A helical minibinder against Trm112

A surface built from both helices and loops poses a mixed chemical problem. Its nonpolar side chains lie among charged groups and exposed backbone, and a partner that covers them must make up for the water it strips from every polar atom. The site considered here, on the multifunctional methyltransferase subunit Trm112, is of this kind, and the partner is a 66-residue minibinder.

Target sequence: MKLVTANFLTCAVKGCKTSSASFPLHFQDAELELEELDFQPEFIRNIIPRVDWDGLRVTANELGFSNLPEKKPEGEALNDEQTLKDLHRLLLETHVIEGKLVCGNCGHEYLIKEGIANFLLPSHLGLGLPDRIYIVAC

Starting binder: PRPVSAEEAEQAFDDFMLILKRAAEHDGESAEILQRAIQLFEEAVYDRDGFEPFQRFFEEVRRKLQ

All structures and binding effects below are computed rather than measured, and may be mistaken. Each round makes one or more substitutions in the baseline, the best binder so far. At the outset, the model cannot place the binder on the target with confidence.

Round 1 makes F13->S in the binder's first helix, and the predicted effect is negative. A large aromatic side chain gives way to a small hydroxyl, but neither version has a reliable placement, so no contact explains the result.

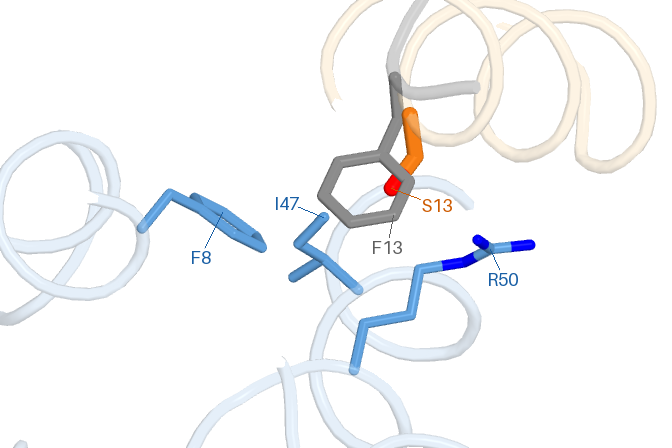
F13->S near target F8, I47 and R50, with the old side chain in gray, the new one in orange and target residues in blue. Only one of the repeated predictions is pictured each time, with dashes for its possible hydrogen bonds; the description keeps to bonds found in a majority of the models.

With F16->Y/I38->L in round 2, the design is less likely to bind, by the model. These conservative changes add a hydroxyl in the first helix and move a branch point in the second, and the binding mode stays unresolved.

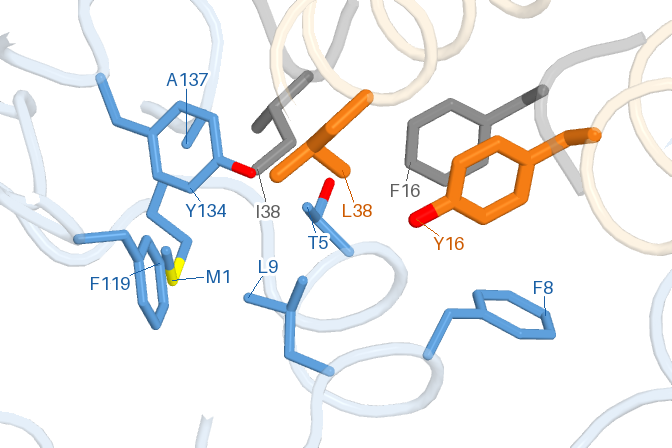
F16->Y/I38->L with target residues including T5, F8, L9 and F119.

Round 3 tries G28->Y/E32->R/Q35->I/E42->V, with a negative predicted effect. The loop between the helices gains a ring and the second helix loses acidic and amide groups, without producing a trustworthy complex.

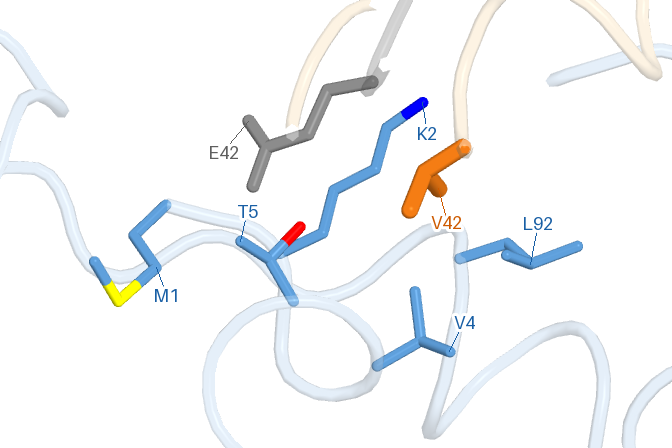
E42->V beside target M1, K2, V4, T5 and L92.

In round 4, E10->H/F16->Y/A24->I/E29->I lowers the modelled likelihood of binding. The first helix and adjoining loop become less acidic and more hydrophobic overall, but there are no dependable contacts to interpret.

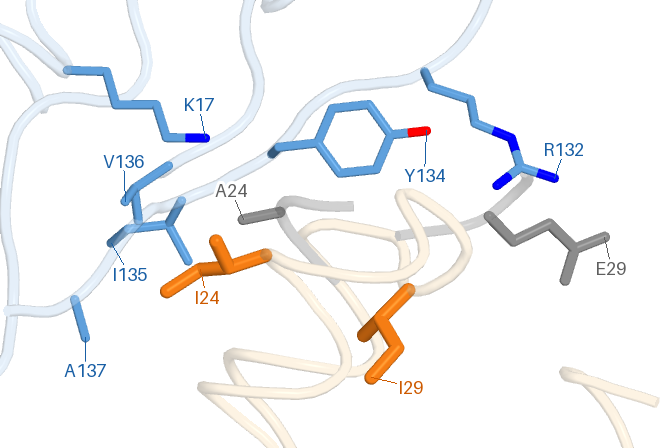
A24->I/E29->I with target K17, R132 and Y134 through A137.

The predicted effect of A9->Y, in round 5, is negative. A phenol-bearing side chain replaces a methyl on the first helix, and the binder's position remains uncertain.

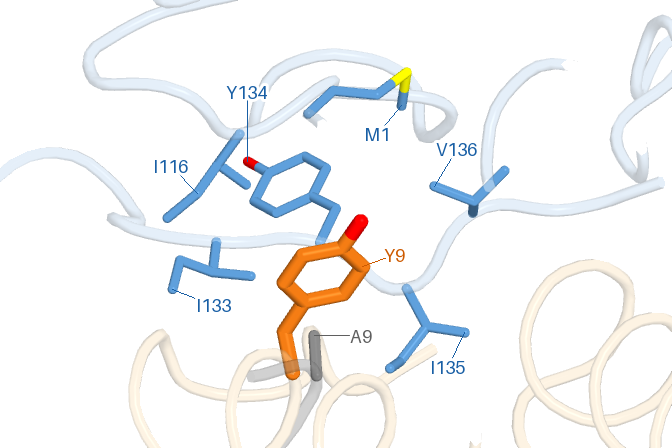
A9->Y near target M1, I116 and I133 through V136, with the old binder laid onto the new pose.

Round 6 introduces L34->F, which the model finds less likely to bind. Trading an aliphatic side chain for an aromatic one on the second helix leaves the docking unsettled.

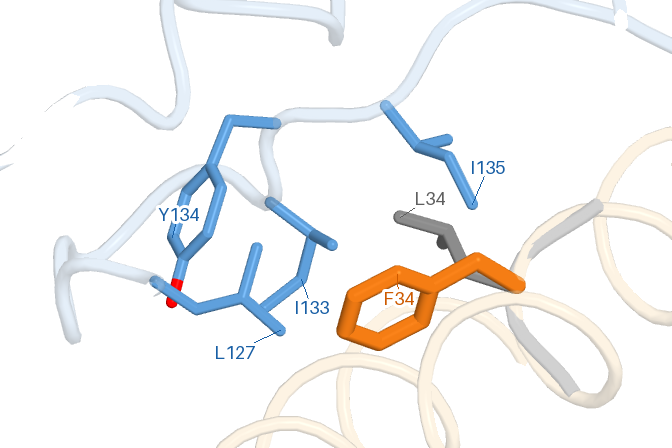
L34->F with target L127, I133, Y134 and I135.

For F13->W/E42->P in round 7, the predicted effect is negative. Proline lacks the backbone NH that a helix uses and may disturb the second helix, though its effect cannot be separated from that of the tryptophan. The starting binder remains the baseline.

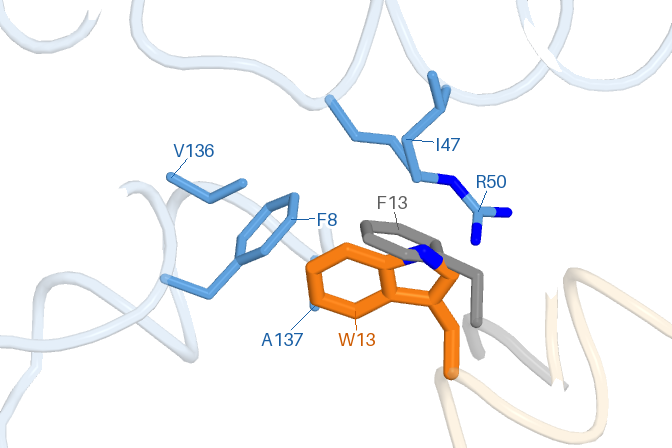
F13->W with target F8, I47, R50, V136 and A137.

Round 8 makes E42->D, and the design is far more likely to bind, by the model. A well-defined complex appears, with binder D42 nestled against target M1, K2 and T5. It hydrogen-bonds to T5 and to the backbone of K2, while its own backbone also bonds to K2. Aspartate carries the same charge as glutamate with one methylene fewer, so the gain probably comes from geometry: the shorter, less flexible arm may hold the carboxylate where the target's N-terminal donors can meet it. This design becomes the baseline.

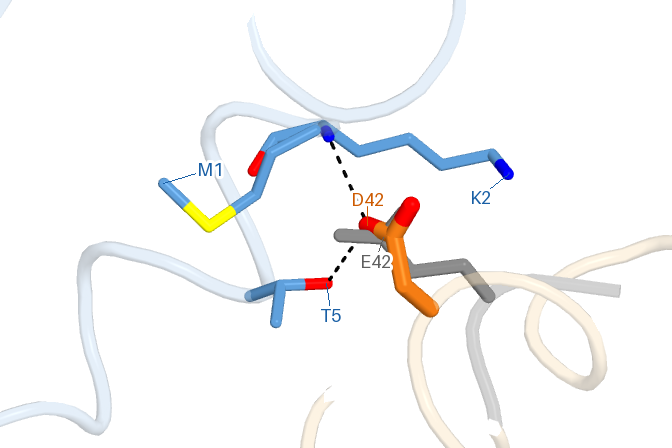
E42->D beside target M1, K2 and T5.

In round 9, G28->E has a negative predicted effect. Neither residue keeps in touch with the target from this loop position, yet the binder shifts and its P1 loses contact with target L37. The loop may depend on glycine's conformational freedom, although the local contacts offer no explanation.

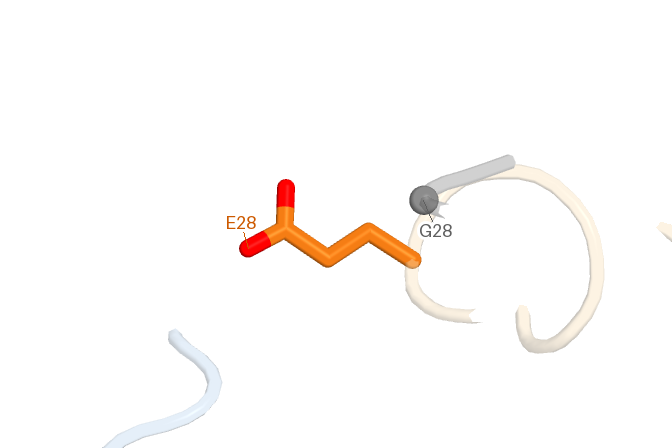
G28->E, with no target residue close enough to be drawn.

Round 10 combines F13->D/L20->I/S30->K/Y46->R, and predicted binding becomes far less likely. In the baseline, binder F13 lies against target V4, F8, I47 and R50, and binder L20 also meets F8. Binder Y46 rests on target L37 and Q40 and hydrogen-bonds to the backbone of D38, while binder S30 only grazes target L129. The variant can no longer be placed reliably. Putting a carboxylate into a largely nonpolar patch and removing the tyrosine are both plausible causes, but neither is tested alone.

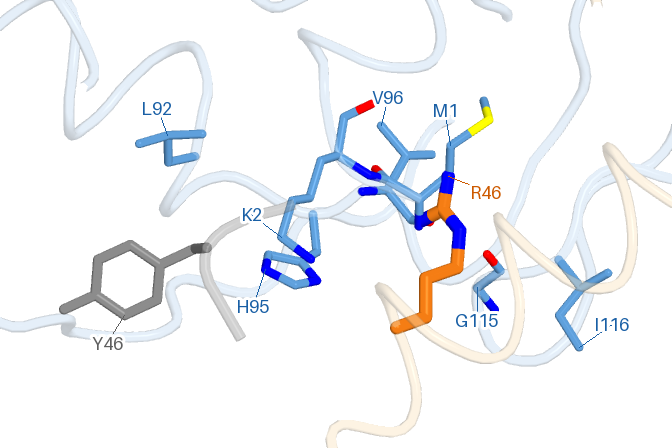
Y46->R, with the variant laid onto the earlier pose, near target residues including M1, K2, L92 and H95.

A23->Q/A24->D/G28->I/V45->Y, in round 11, has a strongly negative predicted effect. Binder D24 gains a salt bridge to target K17, while binder Q23 and I28 find no lasting partner. Where binder V45 met target V4, the larger Y45 meets target F43 and L92. The binder moves, parting its P3 from target Q40 and its Y46 from target L37 and the D38 backbone. The added bulk may displace its neighbours, so that new contacts come at the cost of established ones.

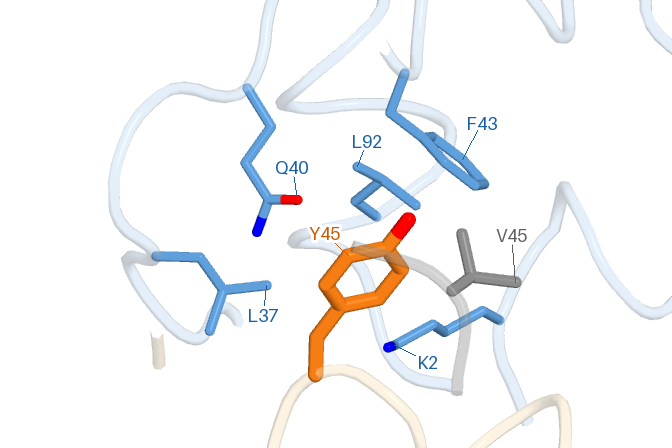
V45->Y among target K2, L37, Q40, F43 and L92, with the old binder laid onto the new pose.

Round 12 brings P1->M/E10->D/F13->L/Q35->R, and the model finds binding much less likely. Binder M1 keeps the contact with target L37, binder D10 forms a salt bridge to target R50, and binder L13 retains target F8 and R50 but loses V4 and I47. As the complex shifts, binder Y46 picks up target L92. Binder Q35 had hydrogen-bonded to the backbone of target A117, F119 and L120, whereas R35 merely brushes that loop. Arginine may be too long to reproduce those bonds, though the other substitutions could share the blame.

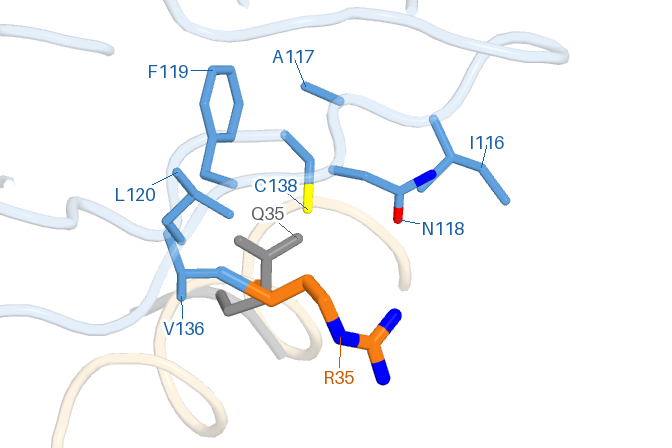
Q35->R with target I116 through L120, V136 and C138.

In round 13, the predicted effect of F13->L/A31->S/Q35->N is positive. Binder S31 hydrogen-bonds to the backbone of target F119 and L121, where alanine made only glancing contact. Binder N35 makes fewer bonds than glutamine, but keeps the one to the F119 backbone and lies against F119 and L120. Binder L13 again covers only target F8 and R50, and a shift separates binder F16 from F8. Short polar groups pairing with the loop backbone probably outweigh these losses. All three substitutions are carried forward.

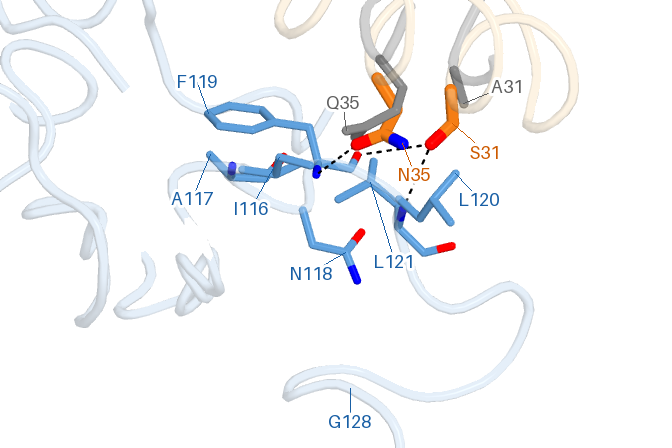
A31->S/Q35->N with target I116 through L121 and G128.

With L13->V/A24->R/D27->P/S30->E in round 14, the design is more likely to bind, by the model. Binder V13 preserves the contacts with target F8 and R50. The other positions, previously unengaged, gather around target K17: R24 lies along it and bonds to its backbone, E30 forms a salt bridge with it, and P27 skims it from the loop. Elsewhere, binder F16 returns to target F8, binder E10 meets target R50, and the backbone of binder A6 bonds to target N46. Engaging the lysine plausibly helps, although no substitution is isolated. The whole set enters the baseline.

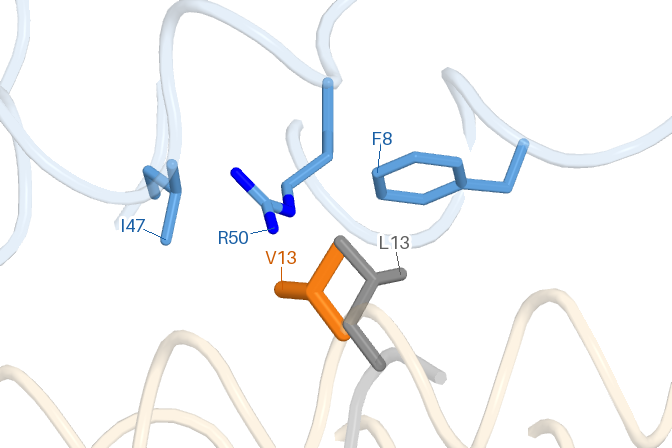
L13->V beside target F8, I47 and R50.

Round 15 tests F41->L/V45->E, and the predicted effect is sharply negative. Binder F41 had covered target T5 and F8, and binder V45 had rested against target K2. The variant loses any dependable binding mode. A glutamate near a lysine might look attractive, but the result suggests that this part of the second helix needs nonpolar surface at one or both positions.

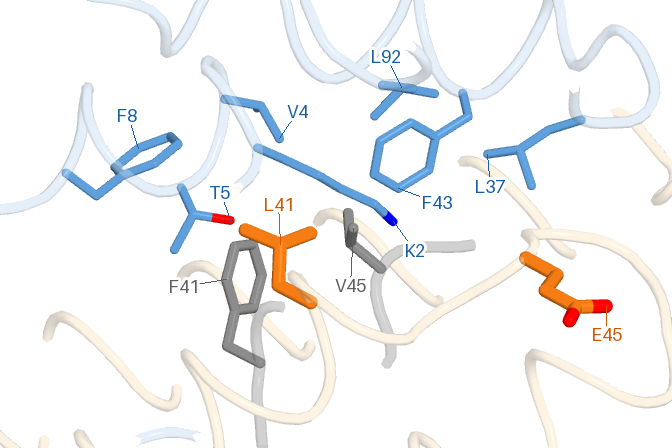
F41->L/V45->E with target residues including K2, V4, T5 and F8.

In round 16, L34->M/I38->A raises the modelled likelihood of binding. Binder L34 had scarcely reached target A12, whereas M34 settles on target L9 and F119. Binder I38 had touched that same pair, and A38 keeps only F119. Binder L20, E30 and S31 gain contacts with target L9, A12 and L121 respectively, while binder D42 loses its close packing with target T5 but keeps the hydrogen bond. The substitutions may cooperate, with flexible methionine covering surface that alanine vacates. Both are kept.

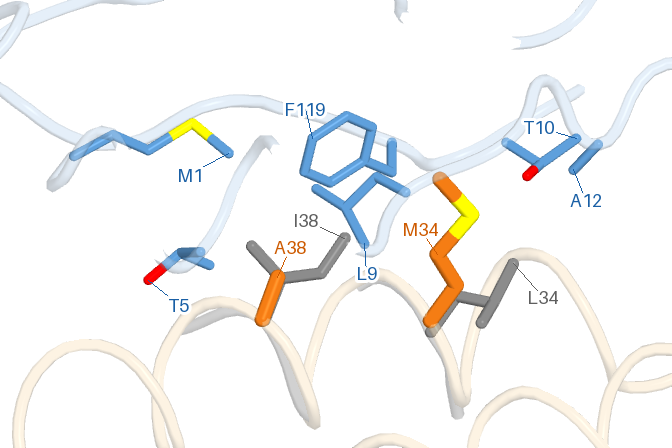
L34->M/I38->A with target residues including L9, A12 and F119.

The best design overall is that of round 16, which has a confidently modelled interface and is predicted to be far more likely to bind than the start. It carries F13->V/A24->R/D27->P/S30->E/A31->S/L34->M/Q35->N/I38->A/E42->D.

Final binder: PRPVSAEEAEQAVDDFMLILKRAREHPGEESEIMNRAAQLFDEAVYDRDGFEPFQRFFEEVRRKLQ

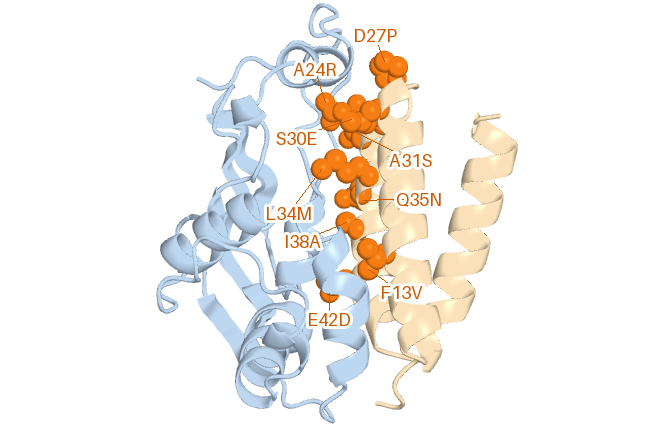
The whole final complex, with the target in pale blue, the binder in pale orange and side chains that differ from the start as orange spheres.

The predictions favor, above all, an aspartate at binder position 42 to hydrogen-bond with target K2 and T5, the only gain traced to a single substitution. The other preferences are inferred from grouped changes and the final interface. The target's F8, L9 and F119 suit a nonpolar face, supplied by binder V13, F16, M17, L20, M34 and A38, where fit appears to matter more than size. The backbone of target F119 and L121 suits short polar side chains, as in binder S31 and N35. Around this core, binder E10 and D14 pair with target R50, binder E30 and R24 engage target K17, and binder Y46 holds the target loop around D38.

The predictions also favor keeping binder F41 and V45 beside the aspartate. They disfavor replacing binder G28 with glutamate, and they disfavor combinations that put a charge at position 13, arginine at 35 or 46, or tyrosine or glutamate at 45. On this target, a new salt bridge is not expected to rescue a design that gives up its hydrogen bonds to the loop backbones.